A leucine in a loop just ahead of a strand is the landmark of this site, offering a binder both a greasy side chain and an accessible backbone. It belongs to the DNA repair protein RadC from Sphingopyxis, and the sequence used may be just one domain of that protein. The binder was a 124-residue nanobody.

Target sequence: MARHLLRPLFEDGRETLLLAGFDAFERLVRLECVDGDATGRCVIPTRSWRTLLDGGIATVIMAHNHPSGIALPSDTDIGTTHNAALFLRTLGVDLVDHLIFVADGHFSFRTAEML

Starting nanobody: QVQLVESGGGLVQAGGSLRLSCAASRRNSIILAMAWFRQAPGKEREFVAKIIWVLGGTTYGDSVKGRFTISRDNAEYLVYLQMDSLKPEDTAVYYCAAEAYRASIRRPSEFDYWGQGTQVTVSS

Predicted complex (target, then binder):
Amino acid sequence: MARHLLRPLFEDGRETLLLAGFDAFERLVRLECVDGDATGRCVIPTRSWRTLLDGGIATVIMAHNHPSGIALPSDTDIGTTHNAALFLRTLGVDLVDHLIFVADGHFSFRTAEML
Amino acid sequence: QVQLVESGGGLVQAGGSLRLSCAASRRNSIILAMAWFRQAPGKEREFVAKIIWVLGGTTYGDSVKGRFTISRDNAEYLVYLQMDSLKPEDTAVYYCAAEAYRASIRRPSEFDYWGQGTQVTVSS
Repeated sequence: MARHLLRPLFEDGRETLLLAGFDAFERLVRLECVDGDATGRCVIPTRSWRTLLDGGIATVIMAHNHPSGIALPSDTDIGTTHNAALFLRTLGVDLVDHLIFVADGHFSFRTAEML
Repeated sequence: QVQLVESGGGLVQAGGSLRLSCAASRRNSIILAMAWFRQAPGKEREFVAKIIWVLGGTTYGDSVKGRFTISRDNAEYLVYLQMDSLKPEDTAVYYCAAEAYRASIRRPSEFDYWGQGTQVTVSS
């Protein structure tokens, strides 16, 4: 379900990170793009979290693309995902998945049991 | 609940330029994409350009590539179509359209919301 909603949003070859916020009824209520120049370090800026989490968010899905065509997460992807999950948990918010899209496939942290 | 209002249409000489604007207002909806379509008398509606709202990716119809540019202002919920090197065959009613997420069942990628259109006439 979330994969089919989020994949069409990635159309260019630049690596981009998308944060999707859902309410307690699993309805999408917010989308936030994290620009790449600030992410050269693996840390999502505080303002991105503030914007995403403004009002009624129960769960979050992270998504990004690998222009390389290799769906497997990098060490940076793994670290960013774990840090986000820990941060969101302090706020009572669940990181449900992190999806990595490539032209002919995807990777799911949830399915890979890395969340 | 997306409302779209186009503006900026008019009469322009061939070779000239024109910029169309579309103001979007929304309630309980997340805009996923915005687009421009056009329809000349007696012809089918033709795709012109699309922009993915959050990520900014753009797509163009073959007949306008290199001449038209779609852009947006996320904060003001405005979408623009810059039309350069205009030709008489660009004469049409131009429509702004939006694909938005609703809180029920996600539909296939379709433009669910449409403006009333703005006339563009290119004289030779």

All structures here were computed, and so was every verdict on whether a swap helped, hurt or left binding alone; nothing was measured. Numbering runs sequentially along each chain and follows no antibody scheme.

That leucine is the target's Leu28. Nearby lie a helix carrying Leu5, Pro8 and Leu9, a loop with Glu11 and Arg14, and strands bearing Leu18 and Val29 through Cys33. Each mutant was built on and compared with the reference, meaning the best design up to that point.

### Mutant 1: Glu99Arg

This swap reversed the charge of a CDR3 residue that had no steady contact with the target. Binding was predicted to stay about the same, and the reference was kept. Arg99 found no lasting partner either, which probably explains the indifference, although the binder's Leu55 picked up a contact with the target's Leu18.

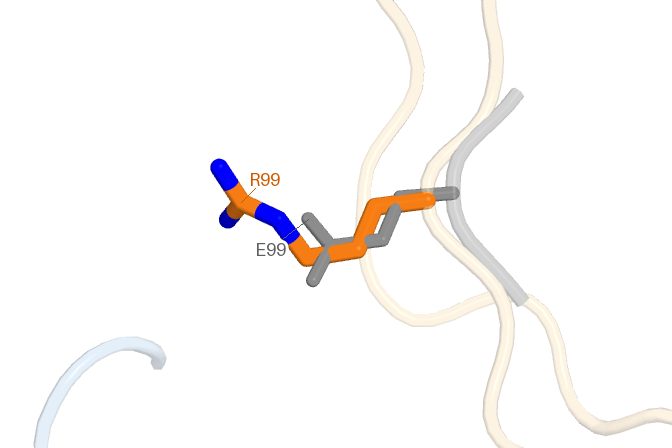
Glu99Arg, with the old side chain gray and the new one orange; target residues, blue in these close-ups, are too distant to appear here. Throughout, dashed lines are the polar contacts of just the one model drawn; only those that persist from model to model count as bonds in the text.

### Mutant 2: Val54Phe

Val54 in CDR2 rested against the target's strand residues Leu31 and Cys33. Replacing it with phenylalanine was predicted to impair binding severely. The mutant had no reliable docked position, so there were no new contacts to read. A plausible cause is that the ring needed more room than the strand surface allowed.

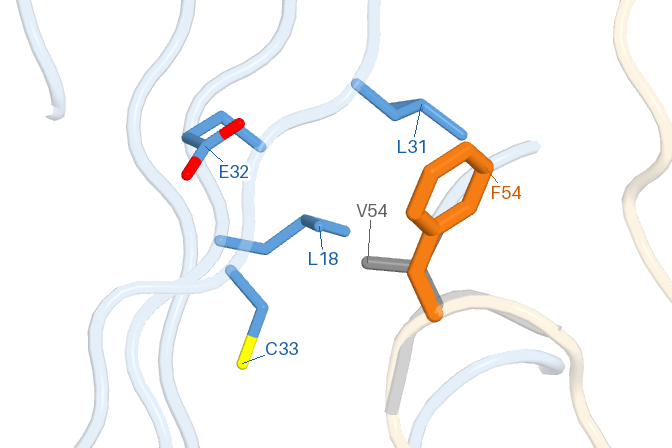
Val54Phe laid onto the reference pose, beside the target's Leu18, Leu31, Glu32 and Cys33.

### Mutant 3: Ala103Ile

The small Ala103 in CDR3 lay against the target's Arg27. With isoleucine there, the prediction was a large loss of binding, and the nanobody could not be placed with confidence. A nonpolar side chain that branches right beside the backbone may have been awkward at this polar loop.

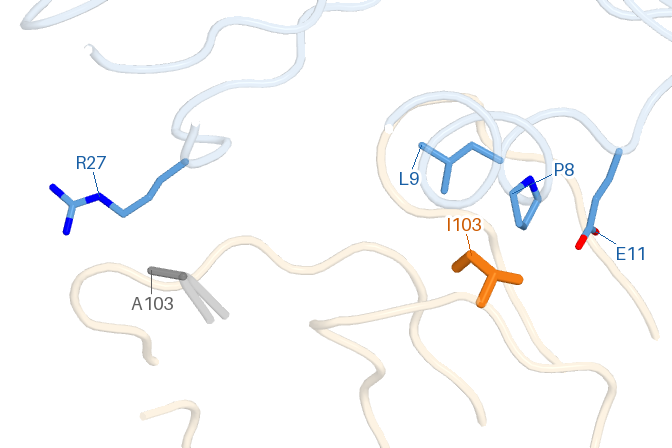
Ala103Ile superimposed on the reference pose, with the target's Pro8, Leu9, Glu11 and Arg27.

### Mutant 4: Ile52Phe/Arg106Thr

Ile52 in CDR2 packed against Leu9 of the target helix, while Arg106 in CDR3 had no consistent partner. Together the swaps were predicted to impair binding heavily, and no trustworthy complex emerged. Suspicion falls on position 52 because it was the one in contact, but this pair could not separate the two effects.

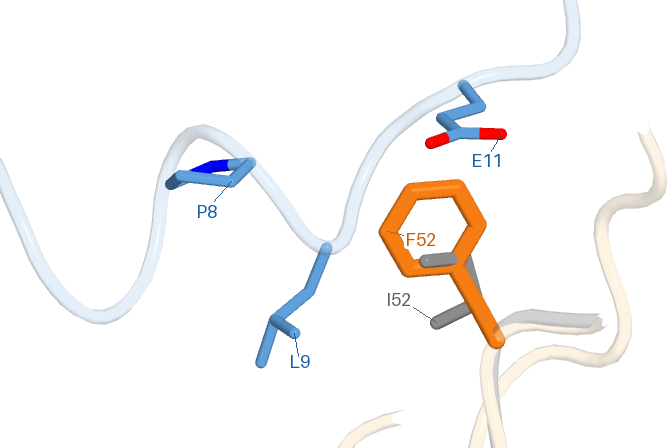
Ile52Phe laid onto the reference pose, near the target's Pro8, Leu9 and Glu11.

### Mutant 5: Tyr101Met

Tyr101 in CDR3 did two jobs, packing against the target's Leu5 and Leu28 and hydrogen bonding to the Leu28 backbone. Methionine was predicted to weaken binding drastically, leaving the binding mode unresolved. It is hydrophobic but has neither a flat ring nor a hydroxyl, so it probably could not do either job as tyrosine had.

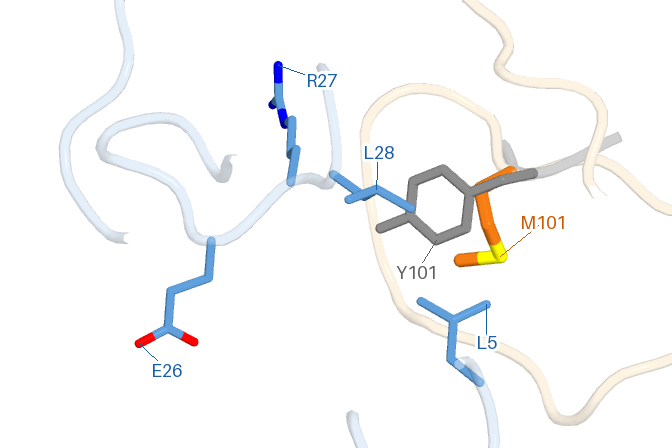
Tyr101Met beside the target's Leu5, Glu26, Arg27 and Leu28.

### Mutant 6: Ile52Tyr

Here the binder's Ile52, the partner of the target's Leu9, was changed alone. A steep drop in binding was predicted, with no dependable pose. Position 52 was therefore sensitive by itself, and as with phenylalanine, a broad ring may have fitted poorly against the helix.

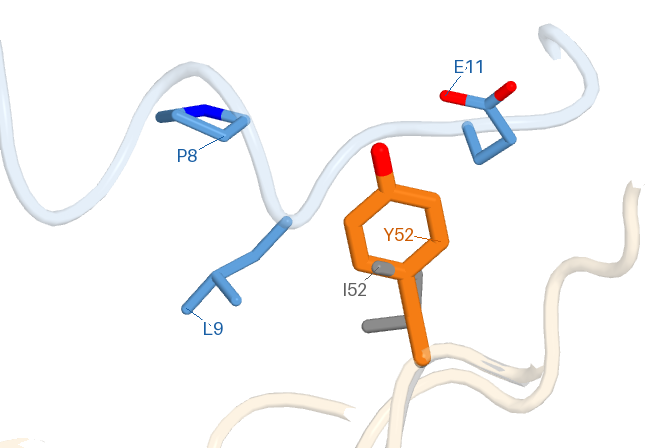
Ile52Tyr next to the target's Pro8, Leu9 and Glu11.

### Mutant 7: Tyr101Val

Valine put a short, branched side chain in place of the tyrosine that spanned the target's Leu5 and Leu28 and bonded to the latter's backbone. This was predicted to impair binding greatly, and the model settled on no convincing arrangement. Valine presumably lacked the reach to bridge both leucines and, like methionine, had no hydroxyl to offer.

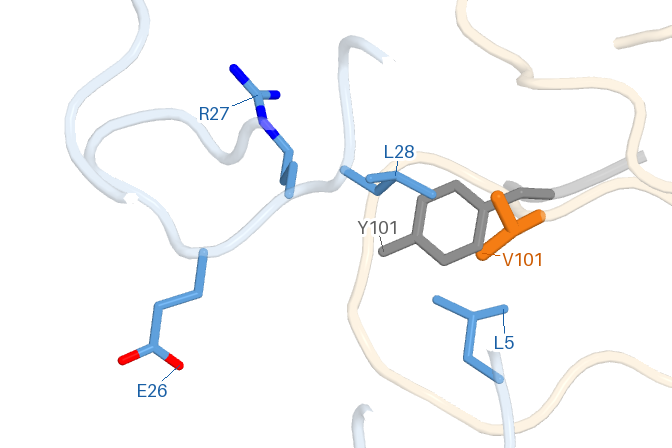
Tyr101Val with the target's Leu5, Glu26, Arg27 and Leu28.

### Mutant 8: Ile52His

Histidine brought a smaller, more polar ring to the spot where Ile52 met the target's Leu9. Predicted binding fell sharply, and the docking was again uncertain. Three different rings had now fared badly here, suggesting that Leu9 was best matched by an aliphatic shape.

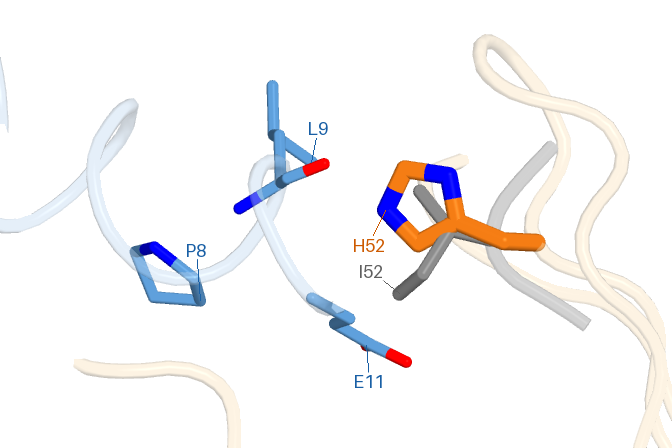
Ile52His facing the target's Pro8, Leu9 and Glu11.

### Mutant 9: Arg106Glu

This swap reversed the charge at Arg106 in CDR3, which still had no steady hold on the target. It was predicted to leave binding essentially unchanged, so the starting design remained the reference. Glu106 made no lasting contact either, and in this setting the position seemed to contribute little.

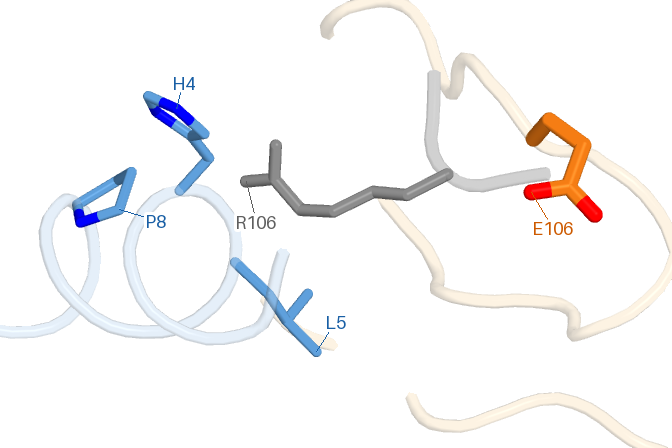
Arg106Glu with the target's His4, Leu5 and Pro8.

### Mutant 10: Ala103Gln

Ala103, the binder's small contact with the target's Arg27, became glutamine. The swap was predicted to improve binding, and this mutant became the reference.

Gln103 formed a hydrogen bond to the backbone of the target's Leu28, which Tyr101 also bonded to, and the binder's Arg106 now lay against Arg27. The contrast with isoleucine suggests that size alone had not been the obstacle. Glutamine is slender near its own backbone and ends in an amide, a good partner for an exposed peptide group.

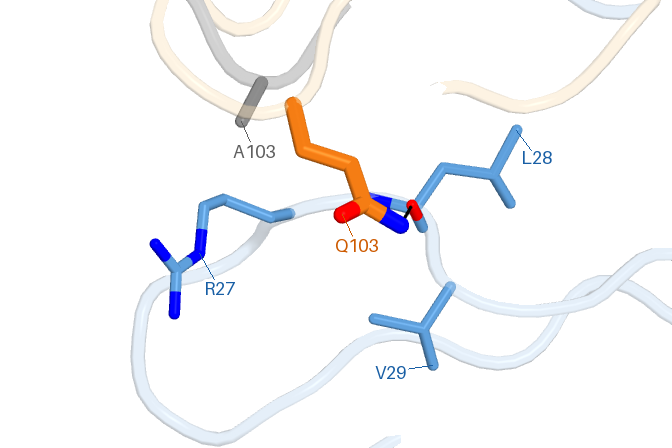
Ala103Gln alongside the target's Arg27, Leu28 and Val29.

### Mutant 11: Leu55Asn/Gly56Phe

Two neighbors in CDR2 changed together. Leu55 had packed against the target's Leu9, Phe10 and Cys33, whereas Gly56 had no steady contact. The pair was predicted to improve binding, and both swaps joined Gln103 in the new reference.

Asn55 kept the Cys33 contact, hydrogen bonded to the backbone of the target's Leu9, and used its own backbone to bond to Arg14. Phe56 only grazed Arg14. Elsewhere, the binder's Lys50 came against the target's Glu11 and formed a salt bridge. Directional polar contacts may have seated CDR2 better than leucine packing had, but neither swap was tested alone, so the credit belongs to the pair.

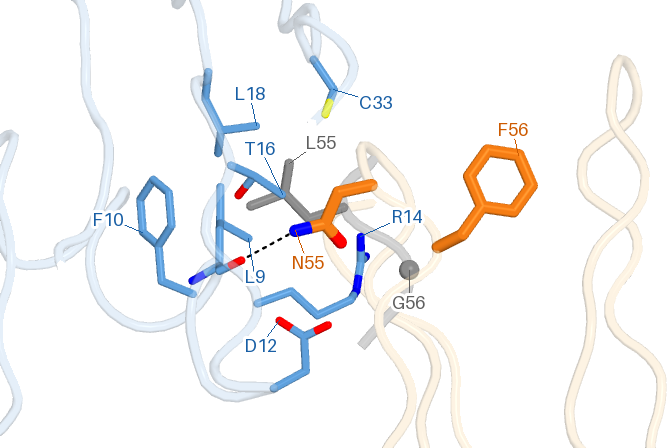
Leu55Asn/Gly56Phe among target residues including Leu9, Phe10, Arg14 and Cys33.

### Mutant 12: Ile30Val/Phe56Trp

Ile30 in CDR1 sat against the target's Leu28 and Val29, and Phe56 in CDR2 lightly brushed Arg14. Trimming the first and enlarging the second was predicted to impair binding substantially. Yet Val30 touched the same two residues, and Trp56 still just skimmed Arg14. The contacts did not explain the loss or show which swap caused it.

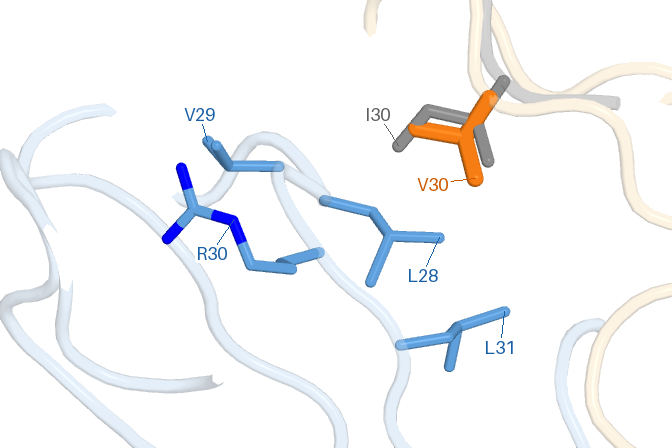
Ile30Val against the target's Leu28, Val29, Arg30 and Leu31.

### Mutant 13: Glu99Arg

The CDR3 charge reversal returned, now on a reference carrying Asn55, Phe56 and Gln103, in which Glu99 still had no stable partner. This time it was predicted to improve binding, and Arg99 was carried forward.

The arginine made only glancing contact with the target's Pro8 and Glu11. The binder's Lys50 stopped packing against Glu11 but kept its salt bridge. Exchanging a negative charge for a positive one near that glutamate probably helped, perhaps because the intervening swaps had drawn this part of the interface together. A neutral result in one background had not settled the matter for another.

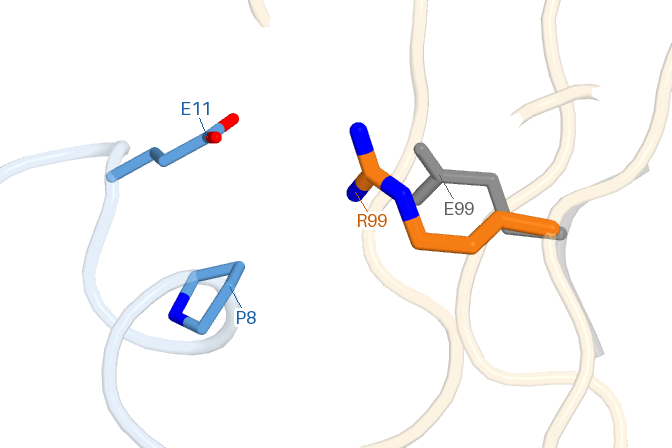
Glu99Arg near the target's Pro8 and Glu11.

### Mutant 14: Ile30Leu/Asn55Gln

Both swaps were conservative. Ile30 packed against the target's Leu28 and Val29, while Asn55 bonded to the Leu9 backbone and to Arg14 and touched Cys33. The combination was predicted to impair binding badly.

Leu30 kept Leu28 but traded Val29 for the target's Arg30 and Leu31. Gln55 preserved both hydrogen bonds but lay against Thr16 instead of Cys33. Farther away, the binder's Leu32 lost the target's Leu5, and Gln103 and Arg106 lost their bonds to the Leu28 and Phe25 backbones. The binder's Glu110 also came close to the like-charged Glu11. The whole nanobody seems to have shifted, and either swap could have been responsible.

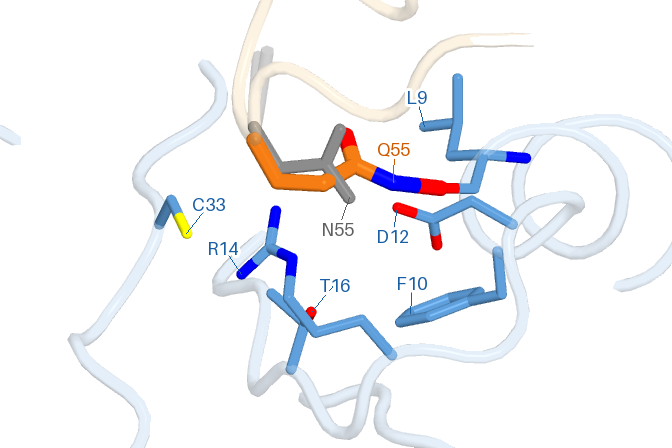
Asn55Gln with target residues including Leu9, Arg14, Thr16 and Cys33.

### Mutant 15: Val54Tyr

By now the binder's Val54 nestled among the target's Leu18, Leu31, Glu32 and Cys33. Tyrosine in its place brought a large predicted loss of binding and no credible pose. Together with the phenylalanine result, this pointed to a snug spot with too little space for a ring.

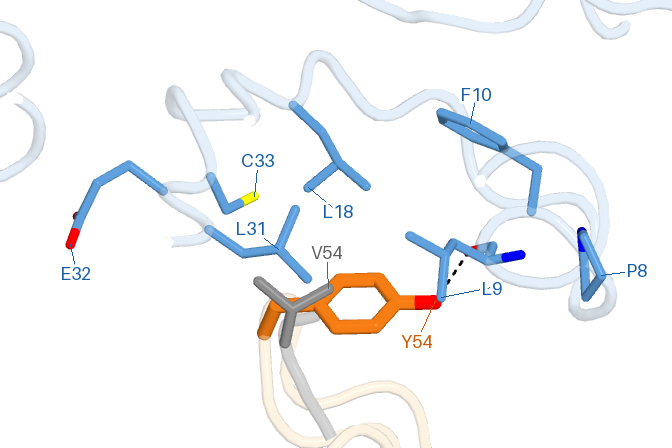
Val54Tyr amid target residues including Leu18, Leu31, Glu32 and Cys33.

### Mutant 16: Tyr101Trp/Arg106Asn

Tyr101 still bridged the target's Leu5 and Leu28 and bonded to the Leu28 backbone. Arg106 now bonded to the Phe25 backbone as well as lying along Arg27. Changing both was predicted to impair binding profoundly, and the complex could not be modelled reliably. Tryptophan is bulkier and places its hydrogen-bond donor differently, while asparagine has much less reach than arginine, so either may have loosened the CDR3 grip.

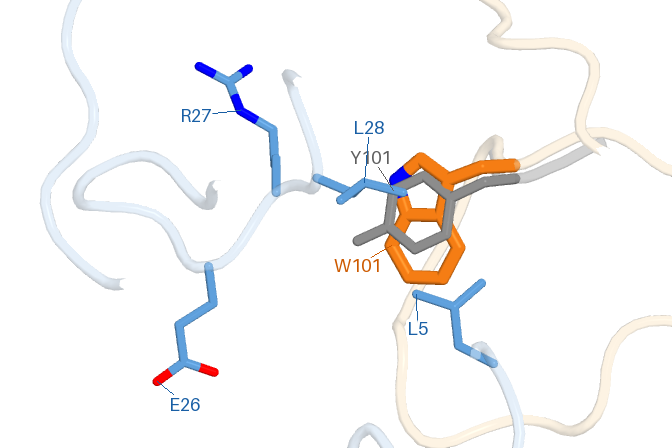
Tyr101Trp by the target's Leu5, Glu26, Arg27 and Leu28.

### Mutant 17: Pro108Arg

Pro108 in CDR3 rested on Leu5 of the target helix. An arginine here was predicted to cost a great deal of binding.

Arg108 found no steady partner. Gln103 moved its hydrogen bond from the target's Leu28 backbone to that of Phe25, Arg106 lost both Phe25 and Arg27, and the binder's Glu110 approached the target's Glu11. Proline restricts the backbone, so it probably held CDR3 in shape besides supplying a hydrophobic contact.

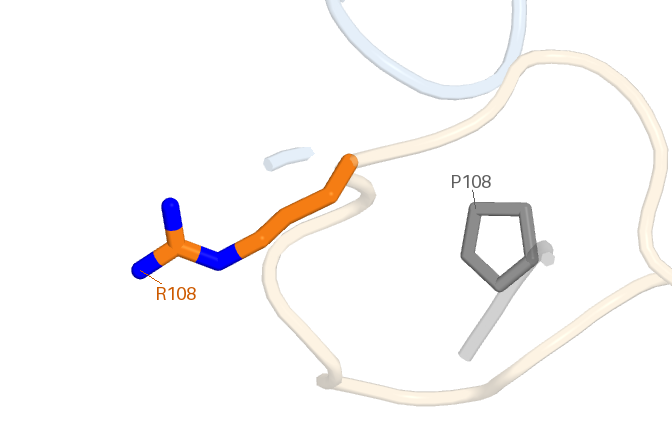
Pro108Arg, with the old binder laid onto the new pose and no target residue near enough to draw.

### Mutant 18: Arg106Val

This swap changed only Arg106, with its bond to the target's Phe25 backbone and its packing on Arg27. It was predicted to impair binding strongly.

Val106 touched the target's Leu5 instead, while the binder's Pro108 lost that leucine and Gln103 lost its bond to Leu28. Glutamate had been tolerated here when the arginine was idle. Once engaged, its long chain and hydrogen-bonding tip apparently helped hold CDR3 against the target loop.

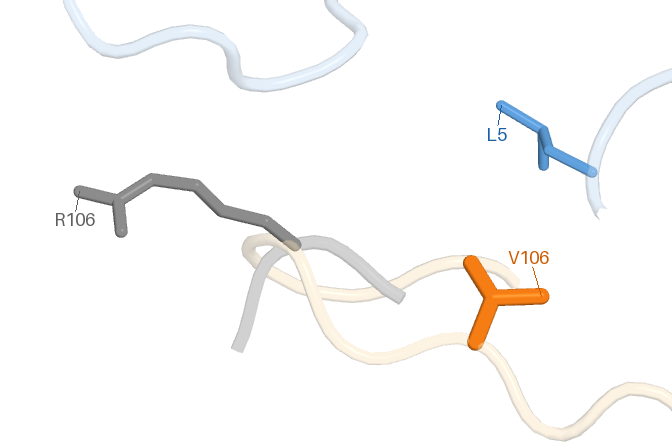
Arg106Val beside the target's Leu5, with the old binder laid onto the new pose.

### Mutant 19: Ile30Val

On its own, this swap removed one carbon from the CDR1 residue touching the target's Leu28 and Val29. Binding was predicted to suffer greatly. Val30 kept both partners, though the binder's Pro108 slipped off the target's Leu5. Slightly looser packing may have spread across the interface, but the contacts hardly account for so large an effect. The result also suggests that valine could have been enough to sink mutant 12.

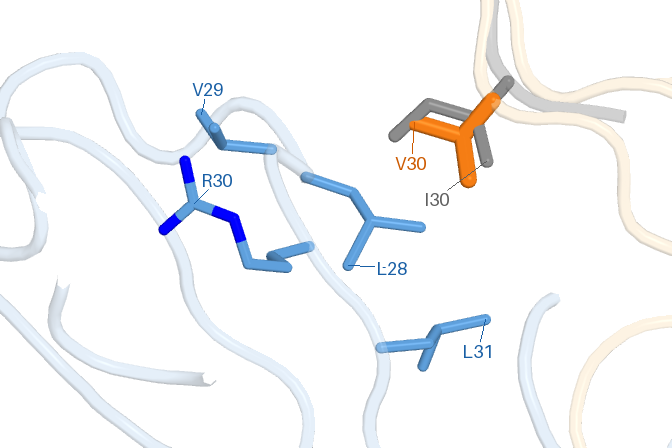
Ile30Val next to the target's Leu28, Val29, Arg30 and Leu31.

### The resulting design

The best design overall was mutant 13, which carried Leu55Asn/Gly56Phe/Glu99Arg/Ala103Gln. It was predicted to bind far better than the starting nanobody, with a confidently modelled interface.

Final sequence: QVQLVESGGGLVQAGGSLRLSCAASRRNSIILAMAWFRQAPGKEREFVAKIIWVNFGTTYGDSVKGRFTISRDNAEYLVYLQMDSLKPEDTAVYYCAARAYRQSIRRPSEFDYWGQGTQVTVSS

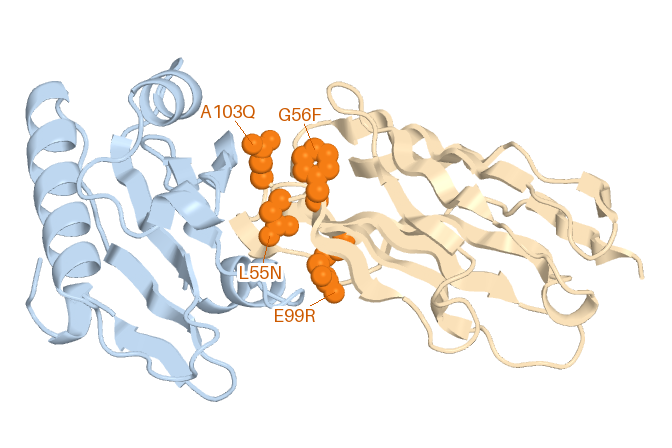
The whole final complex, with the target pale blue, the binder pale orange and the side chains that differ from the start as orange spheres.

### What this target wants

The predictions favored a closely fitted hydrophobic center. On the binder, that meant isoleucine at 30 against the target's Leu28 and Val29, isoleucine at 52 against Leu9, and a compact valine at 54 on the strands. Tyr101 bridged the target's Leu5 and Leu28, with the binder's Pro108 and Leu32 also covering Leu5.

Around that center, they favored polar side chains that reach the target's backbone: Tyr101 and Gln103 to Leu28, Arg106 to Phe25, and Asn55, introduced together with Phe56, to Leu9. Positive charge from the binder's Lys50 and Arg99 suited the area around the target's Glu11.

The predictions argued against rings at binder positions 52 and 54, isoleucine at 103, shortening Ile30, and giving up Tyr101, Pro108 or an engaged Arg106. Shifts that brought the binder's Glu110 toward the target's Glu11 also accompanied large predicted losses.